The starting design was a 64-residue minibinder modelled against the protein component of ribonuclease P from Myxococcia.

Target sequence: MAAQDSGRRVHTPHFVLVVARGPDEAAPARLGVTVTRKVGSAVLRNRVKRLVREAFRLDRELFGPGIDVVVIAKDGAPTLALSDVQAEWAAVRGLIQRRRREALTAARAVQKEQGP

Starting binder: SLEARLRTFRLYLANVPELPEEGDFEFEVYDADGEEDEDEEEQEAFRREMRRLYREEVRRRRAQ

Predicted starting complex, target first:
Amino acid sequence: MAAQDSGRRVHTPHFVLVVARGPDEAAPARLGVTVTRKVGSAVLRNRVKRLVREAFRLDRELFGPGIDVVVIAKDGAPTLALSDVQAEWAAVRGLIQRRRREALTAARAVQKEQGP
Amino acid sequence: SLEARLRTFRLYLANVPELPEEGDFEFEVYDADGEEDEDEEEQEAFRREMRRLYREEVRRRRAQ
């Protein structure tokens, strides 16, 4: 069954990043952001959304084109400065890029297995 | 576009370990420039479809 789903996630201290193939390999990455009430008050949740949005925009090359990225905030995320978010994501840069490569390559491998 | 936003939300639903309670989470989709859709009708359509997909996923997980 779907062992590949567990391979889409990248964990950092305050986030889970889910990386998957988007509809067009040439299109820029698209961002989904989610926060729950466990993260904090409405003000704190809005802060987290702004932090993630800005970090994604500033550090777009971490992700590359052709993918959708969903960022799930964990407890404590509202306490971070923008530079902390950037540092957390930079620390897992290699894994993010590997998940992207795997996502894009796995789809082609499935097509090859089924091909005429 | 609405379909692209919903695809992103489906990705979240498939990969979150525990679904939060309805009303306990916020989900927003941004393009590469960090922009939301400004079209209020599309935003409302997205919220409506998100609720539908969320409820389907709750039912699916409870059936497991």

The binder's strand paired with the target's sheet through backbone hydrogen bonds from Asp24, Glu26, Glu28 and Tyr30. Its first helix lay across the sheet, where binder Leu11, Tyr12 and Phe27 gathered around target Val70. Binder Asp24, Glu26, Glu28 and Asp33 formed salt bridges along a basic stretch comprising target Arg37, Arg45, Lys49 and Arg60.

All structures and binding effects here are computed, and would need experiments to confirm them. Replacements always refer to the binder, and each candidate was built on and compared with the current lead, initially the starting design.

## Candidate 1: Gly23Ile

With Gly23Ile, the binder was predicted to bind much less strongly. Either residue only grazed target Arg37, but binder Asp24 lost its backbone hydrogen bond to that arginine, and binder Phe25 left target Thr36. Glycine may permit a turn into the strand that branched isoleucine resists.

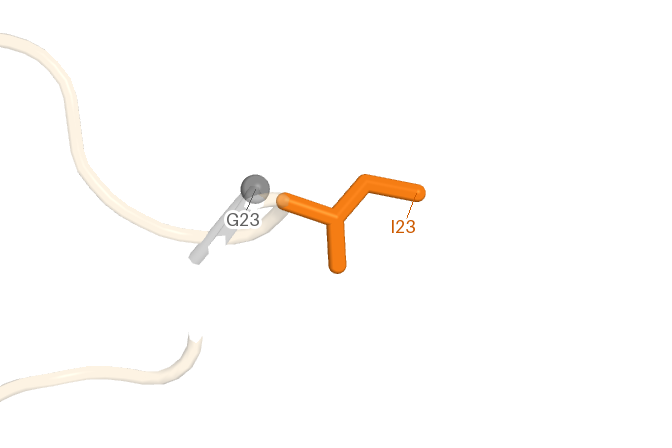
Gly23Ile, with no target residue near enough to draw; close-ups show old side chains in gray, new ones in orange and target residues in blue. These views use one predicted model apiece and draw its polar contacts as dashes; the discussion ignores those that don't recur across predictions.

## Candidate 2: Ala4Lys

Adding Ala4Lys was expected to make little difference to binding. The longer helix side chain kept contact with target Arg30 and reached Pro23, while binder Val29 lost touch with Arg30. The extra reach brought no evident benefit, and the lead stood.

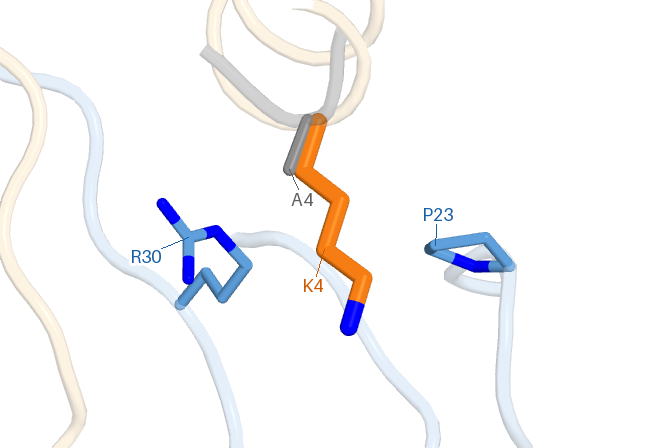
Ala4Lys with target Pro23 and Arg30.

## Candidate 3: Leu11Pro/Ala32Phe

The modelled effect of Leu11Pro/Ala32Phe was reduced binding. Phenylalanine traded alanine's contact with target Pro28 for a broad patch including Phe56 and Arg57. Proline, however, kept only target Ala20, giving up Val18, Asp68 and Val70. Lost packing and proline's tendency to disrupt helices may have outweighed the gain.

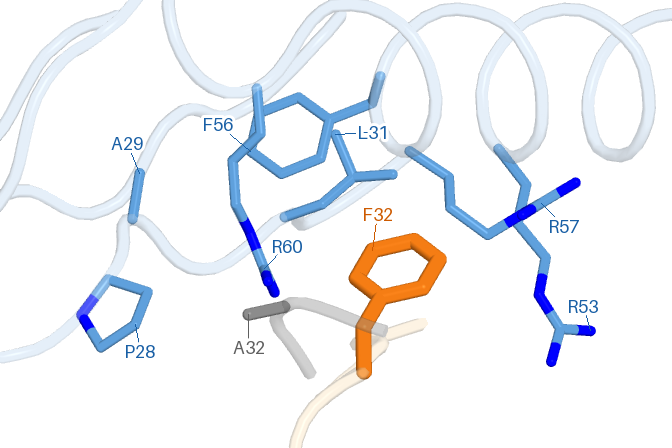
Ala32Phe with target Pro28, Leu31, Arg53, Phe56, Arg57 and Arg60.

## Candidate 4: Arg7Lys/Thr8Ile/Glu28Tyr/Tyr30Phe

Arg7Lys/Thr8Ile/Glu28Tyr/Tyr30Phe was predicted to be roughly neutral for binding. Binder positions 7, 26 and 28 lost salt bridges to target Asp68 or Lys49. Meanwhile, isoleucine settled against target Arg30 and Asp68, and phenylalanine added contact with Lys49. Both replaced strand residues kept their backbone hydrogen bonds. Gains and losses may have cancelled, and nothing was carried forward.

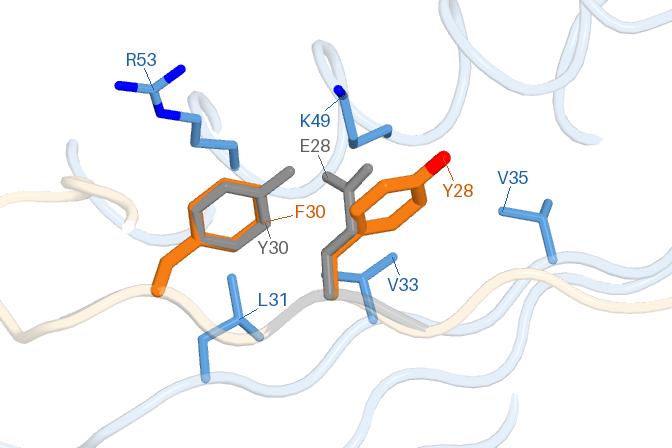
Tyr30Phe and Glu28Tyr with target Leu31, Val33, Val35, Lys49 and Arg53.

## Candidate 5: Glu28Leu/Ala32Leu

Were Glu28Leu/Ala32Leu adopted, the model indicated, the target would be held more weakly. Leu28 preserved the strand pairing but could not form glutamate's salt bridge with target Lys49. Leu32 reached target Phe56, Arg57 and Arg60, while binder Gly34 lost its hydrogen bond to Arg53. Hydrophobic contact seemed a poor exchange here, though neither replacement was tested alone.

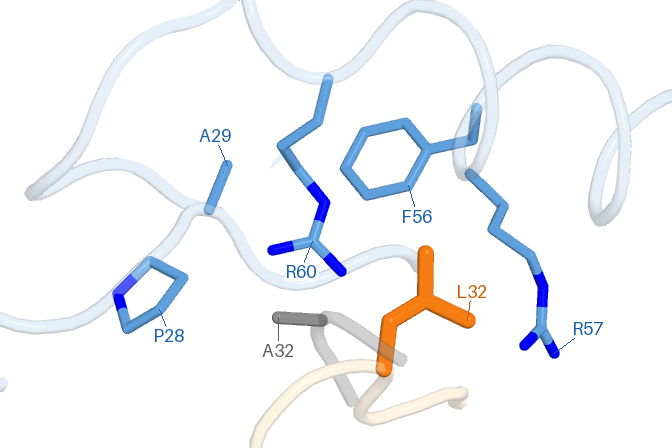
Ala32Leu with target Pro28, Ala29, Phe56, Arg57 and Arg60.

## Candidate 6: Phe27Pro

Phe27Pro yielded a much looser predicted binder. The aromatic ring had covered target Gly32, Thr34 and Val70, whereas proline merely brushed Thr34, and the binder shifted position. Proline probably both emptied a hydrophobic site and distorted the strand.

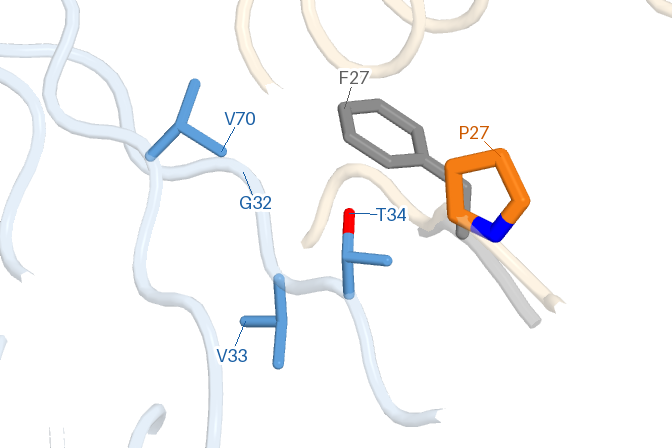
Phe27Pro with target Gly32, Val33, Thr34 and Val70.

## Candidate 7: Tyr12Trp/Ala32Gln

With Tyr12Trp/Ala32Gln, the binder was expected to bind about as strongly as the current lead. Tryptophan preserved tyrosine's contacts with target Thr34, Val70 and Ile72, suggesting room for another large aromatic. Gln32 hydrogen-bonded to the backbone of target Ala29 and Phe56, but binder Phe25 and Gly34 lost their holds on Thr36 and Arg53. The lead was kept.

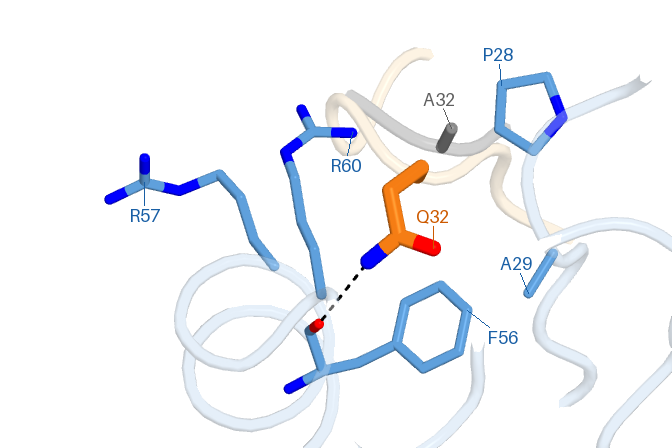
Ala32Gln with target Pro28, Ala29, Phe56, Arg57 and Arg60.

## Candidate 8: Asp24Trp/Glu26Asp/Ala32Trp/Gly34Trp

Adding Asp24Trp/Glu26Asp/Ala32Trp/Gly34Trp weakened predicted binding. Trp24 lost both the salt bridge and the backbone bond to target Arg37. The shorter Asp26 retained target Arg45 but lost Lys49 and its strand hydrogen bonds. The other tryptophans found new contacts in a shifted pose, which apparently could not make up for the disturbed pairing.

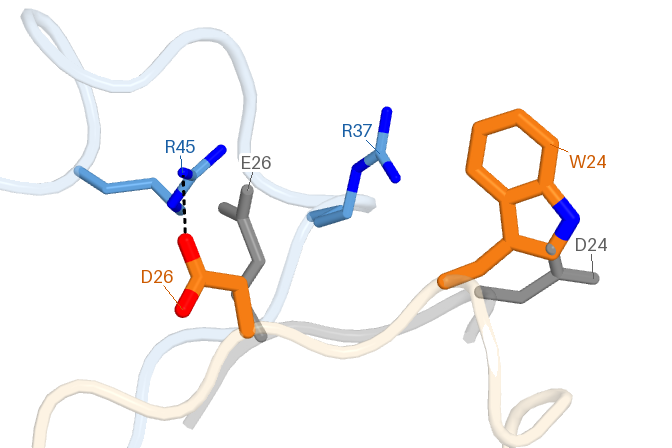
Glu26Asp and Asp24Trp with target Arg37 and Arg45, the old binder overlaid on the new pose.

## Candidate 9: Phe27Arg

The computed effect of Phe27Arg was reduced binding. The binder again shifted, and arginine abandoned the site over target Gly32, Thr34 and Val70, ending near the similarly charged Arg37. As with proline, losing the hydrophobic ring was a likely cause.

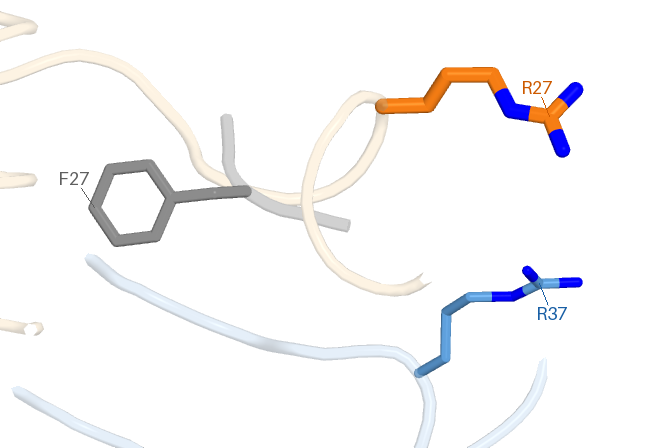
Phe27Arg with target Arg37, the old binder overlaid on the new pose.

## Candidate 10: Asp33Gln

Asp33Gln was modelled as about neutral for binding. The loop's salt bridge to target Arg60 gave way to faint contact with Arg57 and Arg60, suggesting that this peripheral charge pair contributed little. The starting design remained the lead.

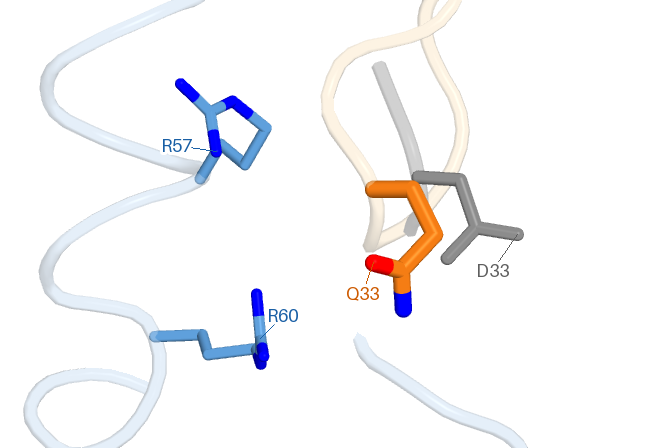
Asp33Gln with target Arg57 and Arg60.

## Candidate 11: Thr8Ile

Should Thr8Ile be adopted alone, the prediction ran, the target would be held more tightly. Threonine had only skimmed the sheet, while isoleucine rested against target Arg30 and Asp68. Even charged residues offer carbon surfaces for packing, and this fit apparently outweighed binder Ala4 and Val29 losing contact with Arg30. The other replacements in candidate 4 had presumably masked the benefit. This became the current lead.

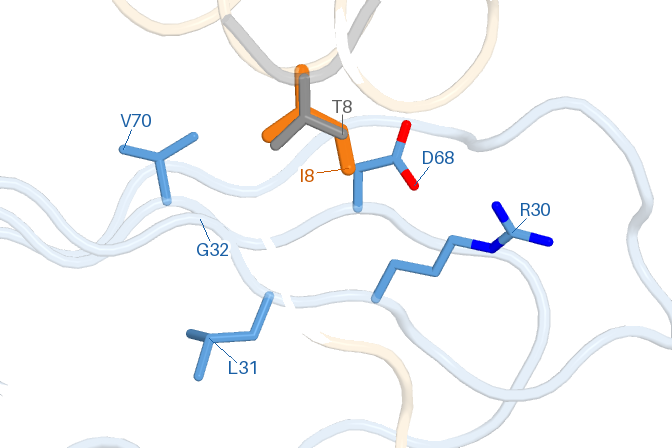
Thr8Ile with target Arg30, Leu31, Gly32, Asp68 and Val70.

## Candidate 12: Leu11Trp

Leu11Trp, applied to this lead, yielded a far looser binder in the model. Tryptophan kept contact with target Arg8 and Ala20 but lost Val18, Asp68 and Val70, and binder Arg7 lost its salt bridge to Asp68. The ring was probably too bulky for leucine's niche.

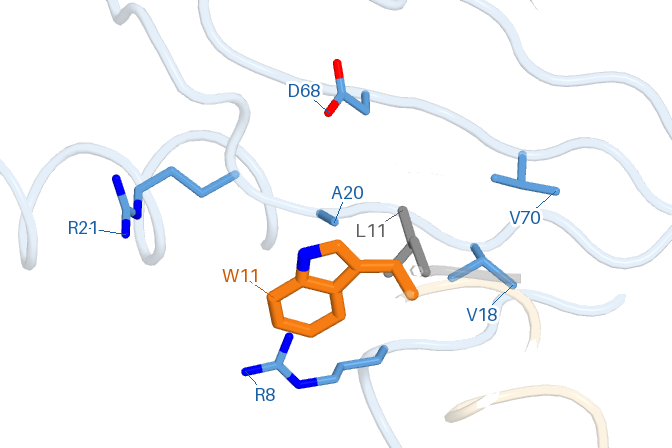
Leu11Trp with target Arg8, Val18, Ala20, Arg21, Asp68 and Val70.

## Candidate 13: Tyr12His

With Tyr12His, the binder was predicted to bind less strongly. Histidine still touched target Thr34 and Val70 but no longer reached Ile72, and binder Phe27 slipped off Val70. Unlike tryptophan, this smaller, more polar ring seemed unable to fill the site.

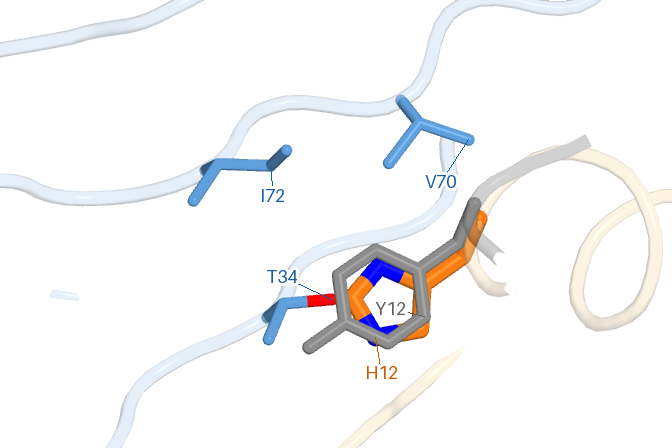
Tyr12His with target Thr34, Val70 and Ile72.

## Candidate 14: Asp24Gln/Glu26Val

Adding Asp24Gln/Glu26Val was expected to make binding much weaker. The backbone hydrogen bonds survived, and glutamine hydrogen-bonded to target Arg37, but the salt bridges to Arg37, Arg45 and Lys49 vanished. Strand pairing alone therefore seemed insufficient, although the separate value of each acid remained unresolved.

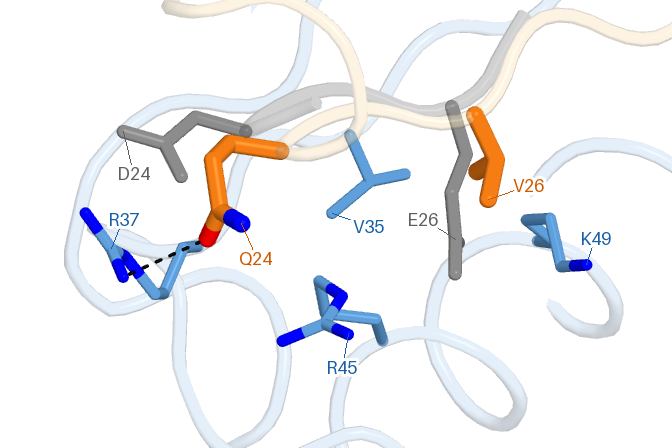
Glu26Val and Asp24Gln with target Val35, Arg37, Arg45 and Lys49.

## Candidate 15: Ile8Lys/Leu11Arg/Ala32Glu/Glu35Arg

The predicted effect of Ile8Lys/Leu11Arg/Ala32Glu/Glu35Arg was greatly reduced binding. The binder could not be placed reliably, so its new contacts were unknown. Putting positive charges where binder Ile8 and Leu11 had lain against the sheet of an arginine-rich target was one plausible cause.

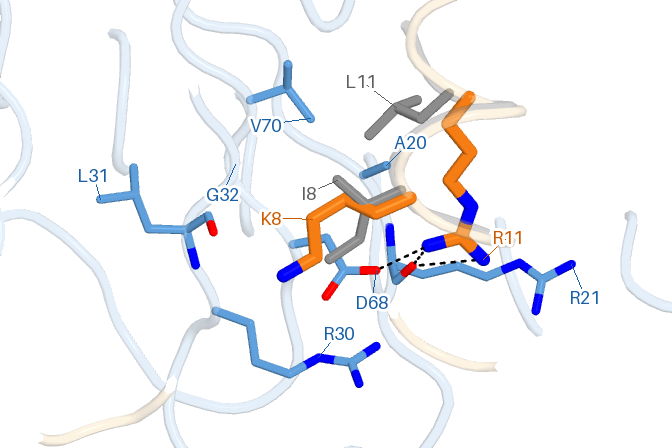
Leu11Arg and Ile8Lys with target Ala20, Arg21, Arg30, Leu31, Gly32, Asp68 and Val70.

## Candidate 16: Ile8Val/Asp37Glu

Ile8Val/Asp37Glu was computed to be favorable for binding. Valine kept isoleucine's contacts with target Arg30 and Asp68, and binder Val29 regained Arg30. Binder position 37 made no lasting target contact with either acid. The smaller valine may have fitted more comfortably, but its effect was not isolated. Both replacements entered the current lead.

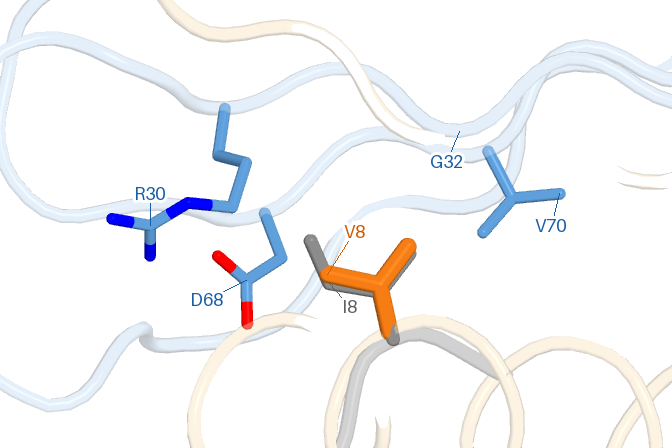
Ile8Val with target Arg30, Gly32, Asp68 and Val70.

## Candidate 17: Val16Ala/Pro17Glu/Glu35Arg/Ala45Leu

Were Val16Ala/Pro17Glu/Glu35Arg/Ala45Leu adopted, the target was expected to be held more tightly. Proline had scarcely reached target Arg9, whereas glutamate lay against it and formed a salt bridge. Binder Ala16, Arg35 and Leu45 made no persistent target contact. The new charge pair offered the simplest explanation, though indirect effects from the others remained possible. All four were carried forward.

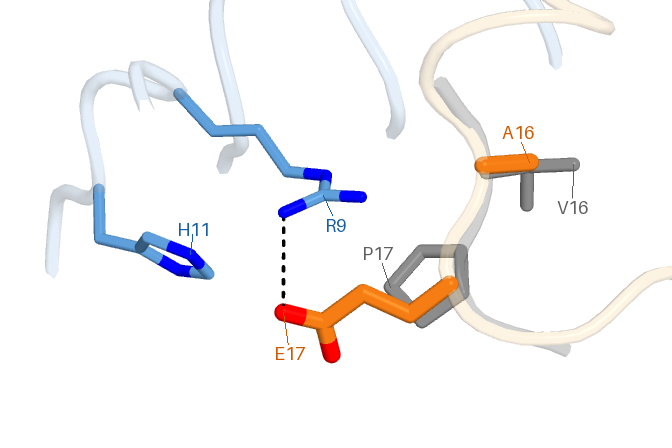
Pro17Glu and Val16Ala with target Arg9 and His11.

## The resulting design

Candidate 17 was the best overall, with a confidently modelled interface and much stronger predicted binding than the start. It differed from the start by Thr8Val/Val16Ala/Pro17Glu/Glu35Arg/Asp37Glu/Ala45Leu.

Final binder: SLEARLRVFRLYLANAEELPEEGDFEFEVYDADGREEEDEEEQELFRREMRRLYREEVRRRRAQ

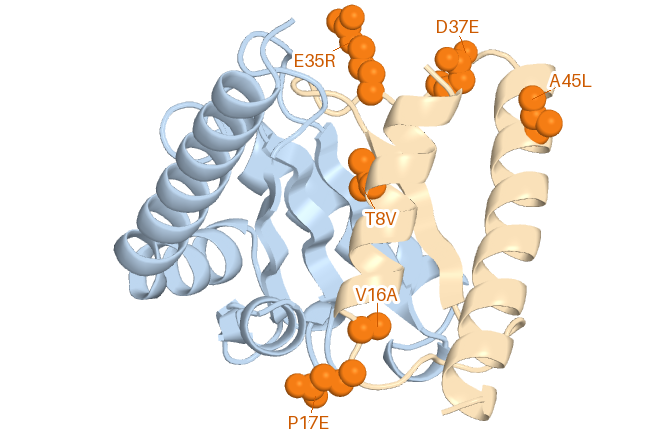
The final complex, with the target in pale blue, the binder in pale orange and side chains changed from the start as orange spheres.

The predictions favored a binder strand paired with target Leu31 through Arg37, entered through Gly23 and backed by well-fitted hydrophobic side chains. On the binder, that meant valine or isoleucine at 8, leucine at 11, a large aromatic at 12 and phenylalanine at 27, together covering the sheet around target Val70.

They also favored acids at binder positions 24 and 26 facing target Arg37, Arg45 and Lys49, and more tentatively at 17 and 28 facing Arg9 and Lys49. The acid at 33 appeared dispensable, and larger residues at 4 or 32 showed no net benefit. The changes to avoid were proline or positive charge in the hydrophobic cluster, excess bulk at 11, a small polar ring at 12, and neutralizing 24 and 26 together.